# Editing a nanobody against a Selenomonas PRD domain-containing protein

The target, a PRD domain-containing protein from Selenomonas, or possibly one domain of it: MMLDAQFDVDMPEDEAGFIAMHLIDAQLDLKQPMADKILHLIEEISNIVRRTCGIEFDKDSLPYYRFVTHLKFFAQRMFSGVNPPQDDVDEEMEAMVQKKYQRAHECVEKIAAFLARKYRYAVSGDEQFYLMIHIAKIIRKSQE

The starting nanobody (VHH): EVQLVESGGGLVQAGGSLRLSCVASGISLLRYSSAWYRQPPGNERDWVATILPTLTVYADSVKGRFTVSRDNAKNTLYLQMNSLEPEDTATYYCWDGKHAIWGQGTLVTVSS

Structure prediction before any mutation:
Amino acid sequence: MMLDAQFDVDMPEDEAGFIAMHLIDAQLDLKQPMADKILHLIEEISNIVRRTCGIEFDKDSLPYYRFVTHLKFFAQRMFSGVNPPQDDVDEEMEAMVQKKYQRAHECVEKIAAFLARKYRYAVSGDEQFYLMIHIAKIIRKSQE
Amino acid sequence: EVQLVESGGGLVQAGGSLRLSCVASGISLLRYSSAWYRQPPGNERDWVATILPTLTVYADSVKGRFTVSRDNAKNTLYLQMNSLEPEDTATYYCWDGKHAIWGQGTLVTVSS
Repeated sequence: MMLDAQFDVDMPEDEAGFIAMHLIDAQLDLKQPMADKILHLIEEISNIVRRTCGIEFDKDSLPYYRFVTHLKFFAQRMFSGVNPPQDDVDEEMEAMVQKKYQRAHECVEKIAAFLARKYRYAVSGDEQFYLMIHIAKIIRKSQE
Repeated sequence: EVQLVESGGGLVQAGGSLRLSCVASGISLLRYSSAWYRQPPGNERDWVATILPTLTVYADSVKGRFTVSRDNAKNTLYLQMNSLEPEDTATYYCWDGKHAIWGQGTLVTVSS
């Protein structure tokens, strides 16, 4: 495995908080390992959407491109520890959208549960809202 | 204007139980994820549990011992902690998923 050879340093012993993550698969903070982590997460979330919503993606469609692009930026924030956006979306509007797009909402909850369990990441309300909108568009496209 | 206030921390002996509360004002806890985190002395903040509208997930270290619940009428998140161990000693924070806002924390000390 090439990851440890890149630094000539034992990463776990140099950083106490980093040790828990170092030796396997995605422990390094190099630009290439970050890109791999992001791509893997996009695949994991996409699989949840496909299976939960019972759809196949149209990978040539604009909704799919926008969904993947959104996931890329979402993953970058998550792995970098950057605070989620605080757009202060109106609660009445969010409730209305959740009721209208229940399949997308249920999918977002499964994504949130997955991220909490595997990545110890709590998805914010604004992040859930934006994911729900993208997934709702994916579901609509699949029904055309 | 948006606030989360944790309470219920204190000193408890190993094997004991404690219930933490997190009262929210200026937001509704009902529609979004909420979470508990903890920060052991001299360590980084670590995830404990997340509650979603239909699902609750726990860190492996607390699963089976801790239970998260919500009282929607009181806009309050609870953390019931049973079978406490010295390793559970930490400042416990609640977190609001709508605004990504933290409470001030409540200290739990578990003595041998």

The site spans target helices bearing Glu91, Glu94, Glu109, Ala113 and Arg117, and loops around Gln86 and from Arg120 to Ser124. The nanobody meets it with its binding loops, CDR1, CDR2 and CDR3, and part of its framework. Below, target residues are marked as such, and all others are the binder's. Numbering is sequential along each chain and follows no antibody scheme.

All structures and binding outcomes here are computed, not measured. Each mutant is made from, and compared with, the best design so far, called the incumbent.

## Mutant 1

Q: True or false: L52V+I101Y is predicted to bind less tightly than the starting design.

A: True, far less tightly. In CDR2, Leu52 rests against target Ala112 and Ala113, while Ile101 in CDR3 only grazes target Gln86. Valine may be too short to reach the alanines, but the mutant cannot be placed reliably and either edit could be responsible. The starting design stays.

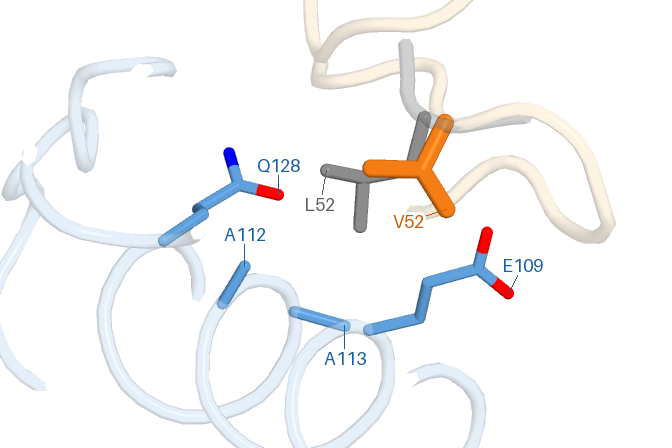
L52V, with the old side chain in gray, the new in orange, and target Glu109, Ala112, Ala113 and Gln128 in blue. Throughout, dashed lines are the polar contacts of just the one model drawn; the discussion ignores those that don't recur across predictions.

## Mutant 2

Q: Could you assess whether L30S+V57D makes a better or a worse predicted binder?

A: A far better one. Val57 in CDR2 touches target Ala113; Asp57 keeps that contact and adds a salt bridge to target Arg117. Nearby, Leu52 moves from the target's alanines to its Glu109. Position 30 in CDR1 has no lasting contact before or after, so the charge pair is the more visible explanation, though it is not tested alone. Both edits are carried forward.

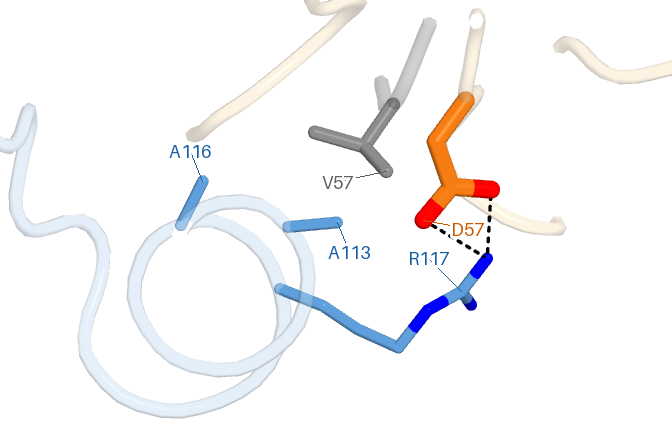
V57D beside target Ala113, Ala116 and Arg117.

## Mutant 3

Q: True or false: compared with the incumbent, S30K+S33P changes predicted binding very little.

A: False; it deteriorates sharply. Within CDR1, Ser30 has no stable partner, but Ser33 hydrogen-bonds to target Gln128. Proline removes that hydroxyl and constrains the backbone, which may disrupt the loop, although there is no dependable model of the complex to confirm it. Neither edit is kept.

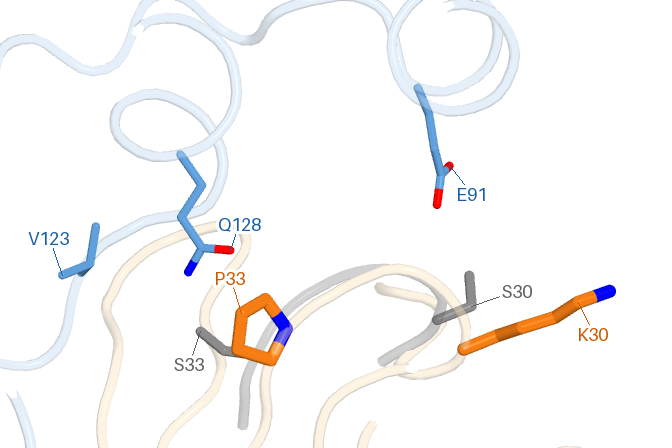
S33P and S30K with target Glu91, Val123 and Gln128.

## Mutant 4

Q: True or false: W95L+H99S is expected to bind less tightly than the incumbent.

A: True, by a wide margin. In CDR3, Trp95 lies across target Ala122, Val123 and Ser124, whereas leucine reaches only the alanine. The backbone hydrogen bond from His99 to target Gln86 also disappears with serine. A broad ring probably covers this stretch better, but either loss may matter. The incumbent stands.

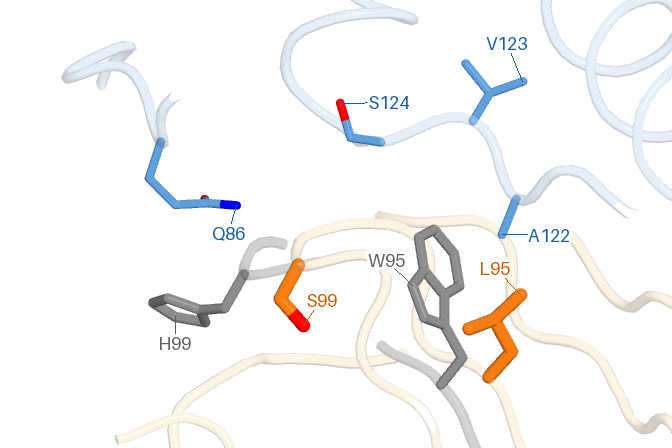
W95L and H99S with target Gln86, Ala122, Val123 and Ser124.

## Mutant 5

Q: Does T50D+L55V give a better or a worse binder in the predictions?

A: A much worse binder. In CDR2, Thr50 brushes target Ala116, and Leu55 leans on target Glu109 and Lys110. Aspartate may bring an unpaired charge to a nonpolar patch, and valine has less reach than leucine. With no trustworthy placement of the mutant, both explanations remain guesses. The edits are dropped.

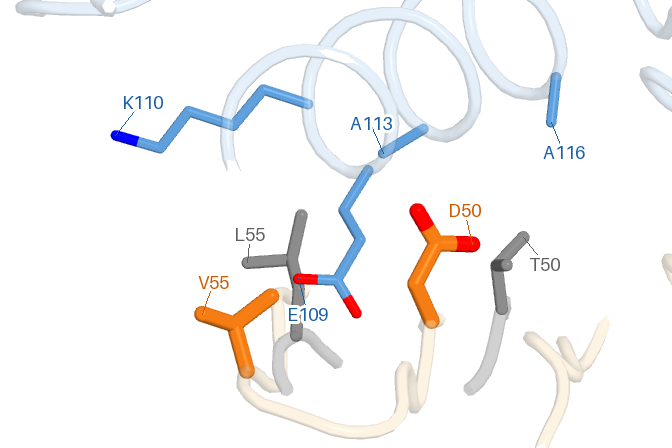
L55V and T50D with target Glu109, Lys110, Ala113 and Ala116.

## Mutant 6

Q: True or false: T50S+D57E leaves modelled binding close to the incumbent's.

A: False; it falls steeply. Ser50, like threonine, makes only glancing contact. Glu57 touches target Ala113 and Arg117 but lacks aspartate's salt bridge, and the backbone bond from Tyr58 to that arginine is lost too. The charge is unchanged, so the longer side chain may spoil the geometry, though T50S could contribute. Neither edit survives.

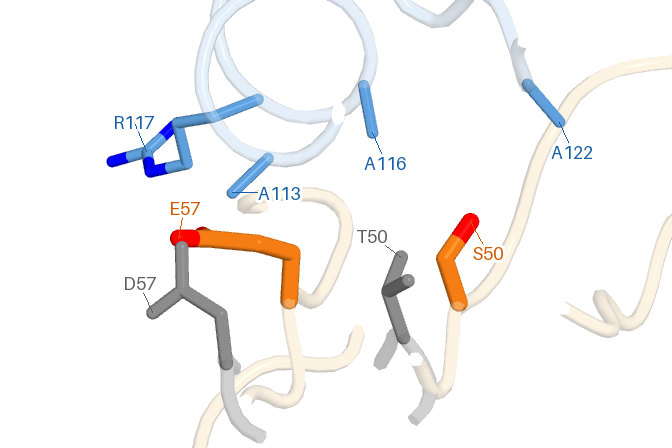
D57E and T50S near target Ala113, Ala116, Arg117 and Ala122.

## Mutant 7

Q: True or false: L55H+D57P has weaker computed binding than the incumbent.

A: True, much weaker. His55 trades leucine's packing against target Glu109 and Lys110 for a backbone bond to that glutamate and contact with target Ala113. Pro57 sits against target Ala113, Ala116 and Arg117, but the arginine loses its salt bridges with Asp57 and Asp60 and its bond with Tyr58. The new packing may not repay those polar losses. The incumbent remains.

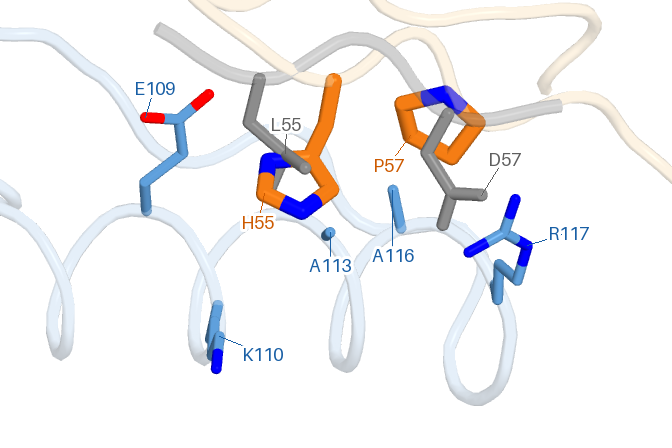
L55H and D57P with target Glu109, Lys110, Ala113, Ala116 and Arg117.

## Mutant 8

Q: Would you expect P53T to make a better or a worse binder?

A: A better binder, as modelled. Pro53 in CDR2 touches target His105. Threonine keeps that contact and hydrogen-bonds to target Glu109 through both backbone and side chain. Unlike proline, it has a backbone NH and a hydroxyl to offer a carboxylate, which likely explains the gain. Thr54 also settles against that glutamate. P53T joins the incumbent.

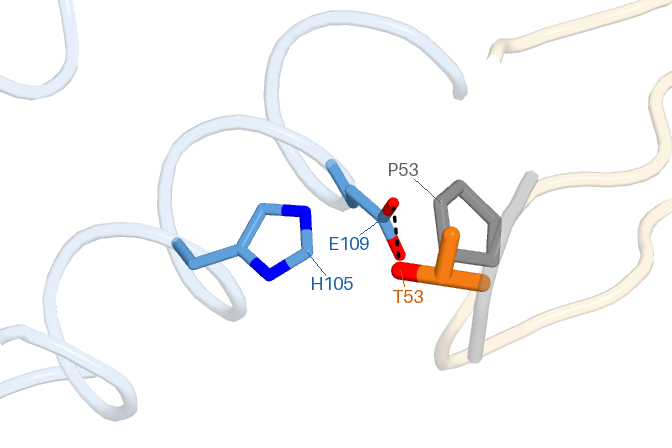
P53T beside target His105 and Glu109.

## Mutant 9

Q: True or false: R31Y makes very little difference to predicted binding.

A: False; binding deteriorates. Arg31 in CDR1 hydrogen-bonds to the backbone of target Glu91, while tyrosine merely skims target Gln98. A flexible, positive side chain seems to suit this acidic stretch better than a neutral ring. Arg31 stays.

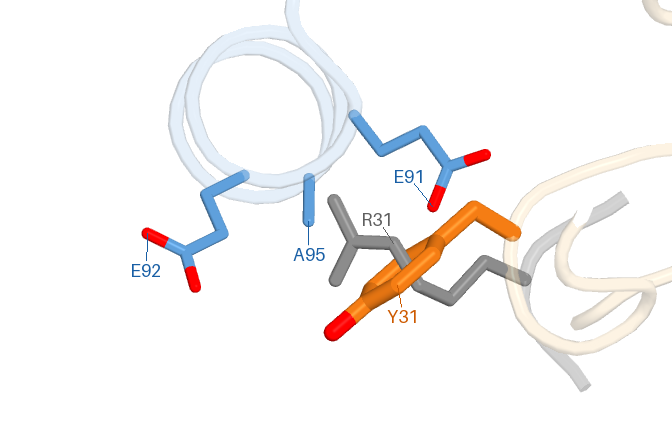
R31Y near target Glu91, Glu92 and Ala95.

## Mutant 10

Q: True or false: G97S is predicted to bind less tightly than the incumbent.

A: False; binding is roughly equal. Serine preserves the bond between the CDR3 backbone and that of target Gly125, and adds contact with target Ser124. His99 also gains a hydrogen bond to target Asp88. A small side chain apparently fits, but the extra contacts bring no clear benefit, and Gly97 is retained.

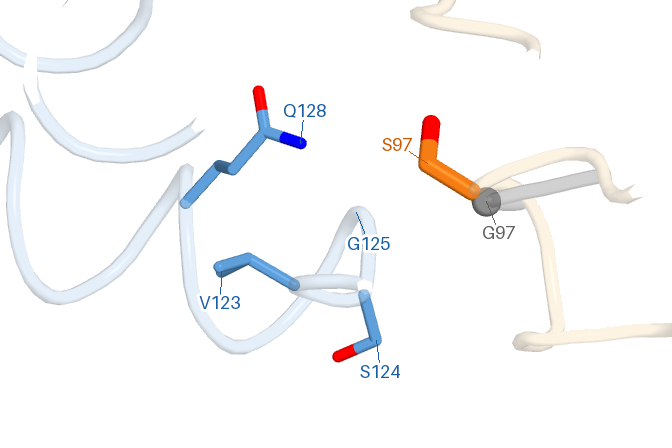
G97S with target Val123, Ser124, Gly125 and Gln128.

## Mutant 11

Q: Could you judge whether Y32F+D57V yields a better or a worse predicted binder?

A: A better one. Tyr32 in CDR1 touches and hydrogen-bonds to target Glu91 and Glu94. Phenylalanine gives up those bonds but lies more broadly against target Glu91, Glu94, Ala95 and Gln98, and its backbone bonds to target Gln128. Position 57 returns to valine, exchanging its salt bridge for packing against target Ala113 and Arg117, while Thr53 loses its side-chain bond to target Glu109.

A better-seated ring may outweigh the polar losses, though neither edit is isolated. The salt bridge at 57 is evidently dispensable in this setting. Both edits enter the incumbent.

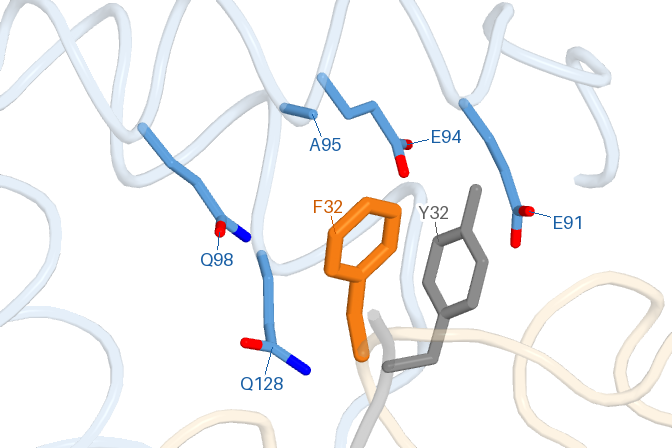
Y32F with target Glu91, Glu94, Ala95, Gln98 and Gln128.

## Mutant 12

Q: True or false: against the incumbent, T50L+W95H hardly alters computed binding.

A: False; it worsens greatly. Leu50 makes firmer contact with target Ala122 than threonine does, but His95 loses tryptophan's hold on target Ala122 and Ser124. Framework Tyr37 also parts from that alanine. As in mutant 4, shrinking Trp95 is a plausible cause, although both tests include another edit. The pair is discarded.

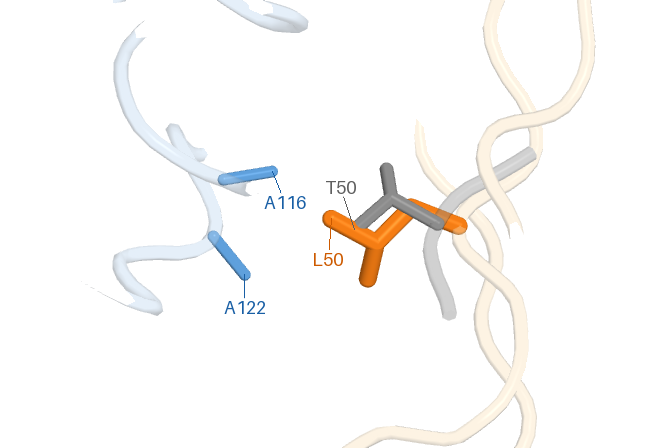
T50L beside target Ala116 and Ala122.

## Mutant 13

Q: True or false: R31K+L52K is modelled as binding less tightly than the incumbent.

A: True, far less tightly. Arg31 contacts target Glu91 and bonds to it through the backbone, while Leu52 nestles against target Glu109 and Ala112. Lysine conserves the charge at 31 but introduces one at 52, where burial could be costly despite the nearby glutamate. The mutant's placement is too uncertain to check this. Neither edit is kept.

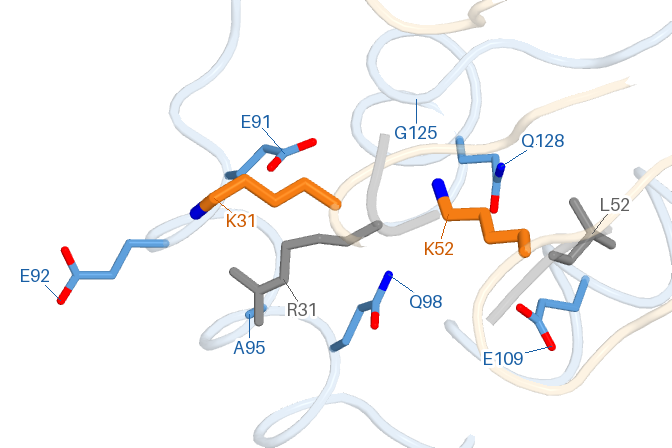
L52K and R31K, laid onto the earlier design's pose, with target residues including Glu91, Glu92 and Glu109.

## Mutant 14

Q: Is L52W predicted to make a better or a worse binder?

A: A far worse binder. Leucine fits against target Glu109 and Ala112, whereas the tryptophan mutant finds no convincing bound arrangement. The large ring may simply lack room. Together with the paired edits to valine and lysine, this suggests a need for leucine's particular size and nonpolar shape. Leu52 stays.

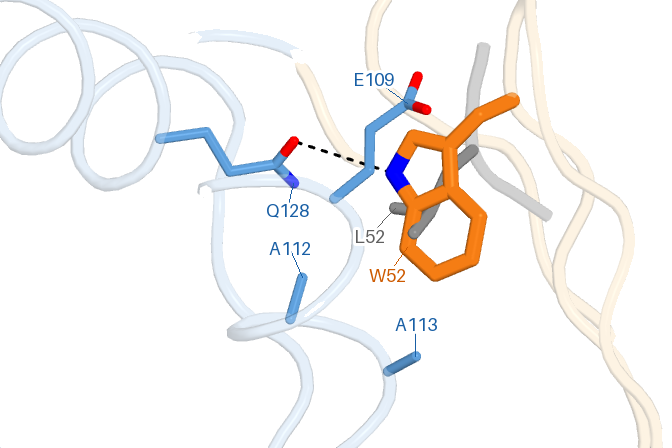
L52W with target Glu109, Ala112, Ala113 and Gln128.

## Mutant 15

Q: True or false: V57Y+G97S changes expected binding very little.

A: False; it deteriorates severely. Tyr57 keeps valine's contact with target Ala113 but loses target Arg117. The binder shifts, and Phe32 loses its links to target Ala95 and Gln128. Ser97 again touches target Ser124 and preserves the bond to target Gly125. Since G97S alone is neutral in an earlier incumbent, the bulky tyrosine is the likelier cause. The incumbent holds.

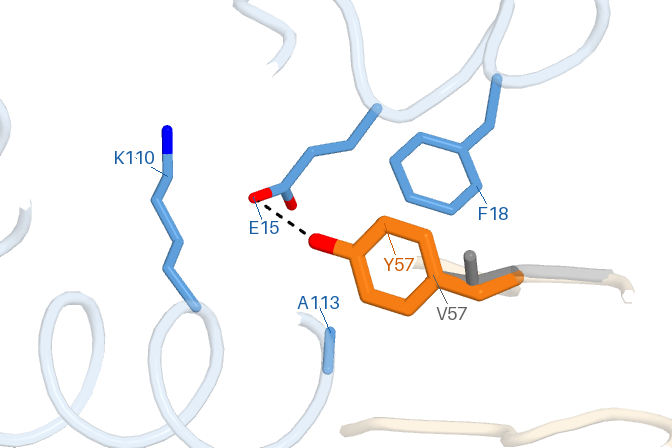
V57Y, with the old binder laid onto the new pose, near target Glu15, Phe18, Lys110 and Ala113.

## Mutant 16

Q: True or false: Y58F lowers predicted affinity relative to the incumbent.

A: False; the two are about level. In CDR2, Tyr58 bonds through its backbone to target Arg117, while Phe58 has no persistent contact. Asp60 loses its salt bridge to that arginine, and Arg31 gains one with target Glu92, so the changes may offset each other. Tyr58 is retained.

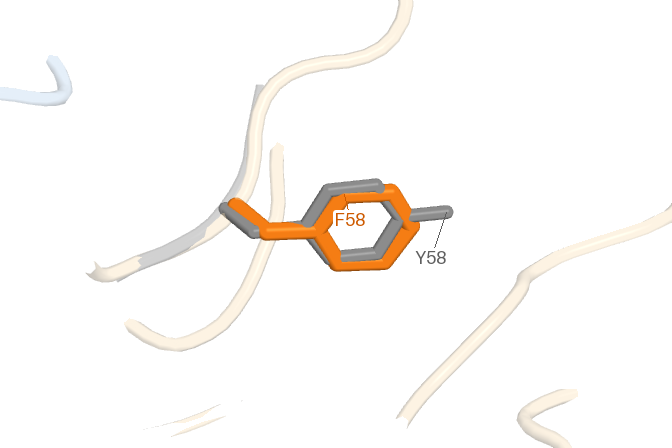
Y58F, with no target residue close enough to be drawn.

## Mutant 17

Q: Could you say whether S34T makes a better or a worse binder in the model?

A: Neither; it stays comparable. This CDR1 position has no sustained contact as serine or threonine, which may be why an extra methyl group is tolerated. Elsewhere, Lys98 gains a salt bridge to target Asp126 and His99 loses its bond to target Gln86. The edit is not adopted.

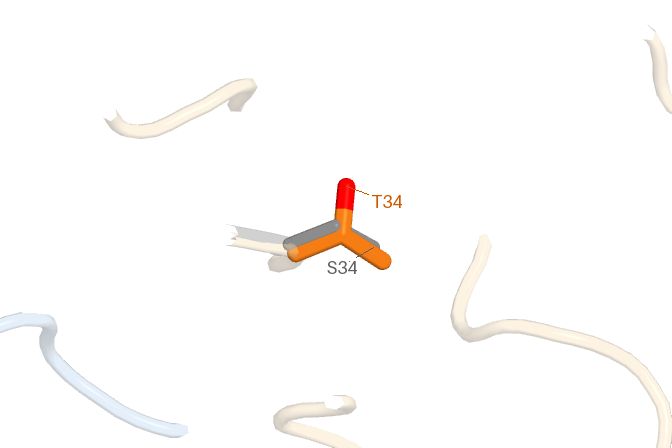
S34T, with no target residue near enough to appear.

## Mutant 18

Q: True or false: compared with the incumbent, S33R+A100L barely changes predicted binding.

A: False; binding declines. Arg33 replaces serine's hydrogen bond to the backbone of target Val123 with a salt bridge to target Glu94 and contact with target Gln128. In CDR3, Leu100 keeps alanine's contact with target Pro84 and adds target Gln86. However, Phe32 loses target Glu94 and Ala95, and Arg31 its backbone bond to target Glu91. The larger side chains may gain contacts at the expense of the rest of CDR1. Both edits are dropped.

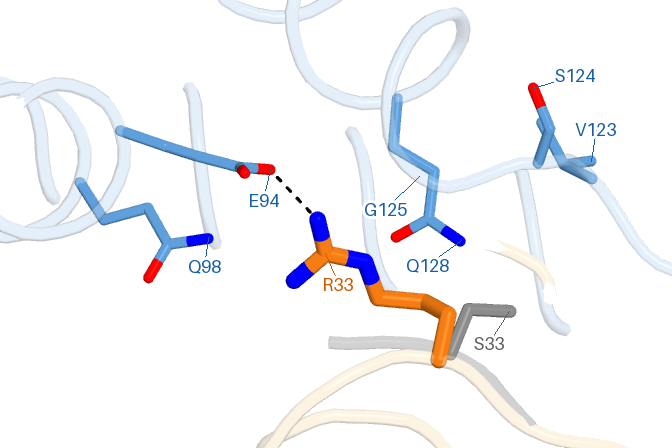
S33R with target residues including Glu94, Val123 and Gln128.

## The best design

The best design is mutant 11: EVQLVESGGGLVQAGGSLRLSCVASGISLSRFSSAWYRQPPGNERDWVATILTTLTVYADSVKGRFTVSRDNAKNTLYLQMNSLEPEDTATYYCWDGKHAIWGQGTLVTVSS

It differs from the start by L30S+Y32F+P53T, position 57 having returned to valine. It is predicted to bind far better than the starting nanobody, and its interface is modelled with confidence.

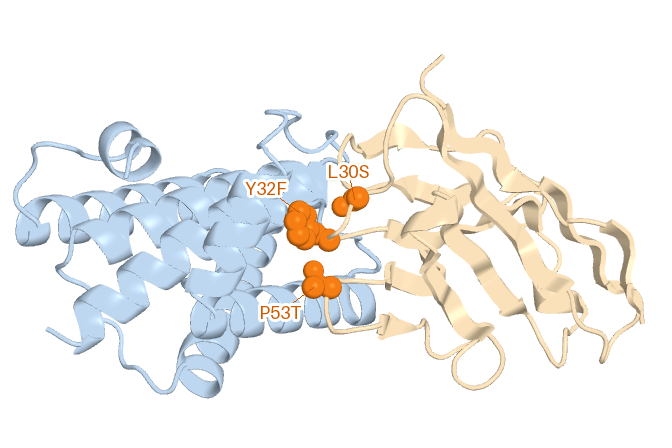
The final complex, with the target pale blue, the binder pale orange, and side chains that differ from the start as orange spheres.

## What this target wants from a binder

Along the target helix from Glu91 to Gln98, the predictions favor arginine over tyrosine at binder position 31, a well-seated phenyl ring at 32 and a small serine at 33. Around target Glu109, they favor a medium nonpolar leucine at 52 and a hydrogen-bond donor at 53, where threonine gives the only gain traced to a single edit.

Beside target Arg117, the favored designs carry a compact aspartate or valine at 57, with support from framework Trp47 and Asp60. From target Arg120 to Gly125, they keep the Asp46 salt bridge, the broad Trp95 ring and a backbone bond from a small residue at 97.

The predictions argue against tryptophan at 52 and, less certainly because the edits come in pairs, against valine or lysine there, smaller residues at 95, proline or arginine at 33, and glutamate, proline or tyrosine at 57. Overall, they favor side chains that fit alongside their neighbors over those that merely add contacts.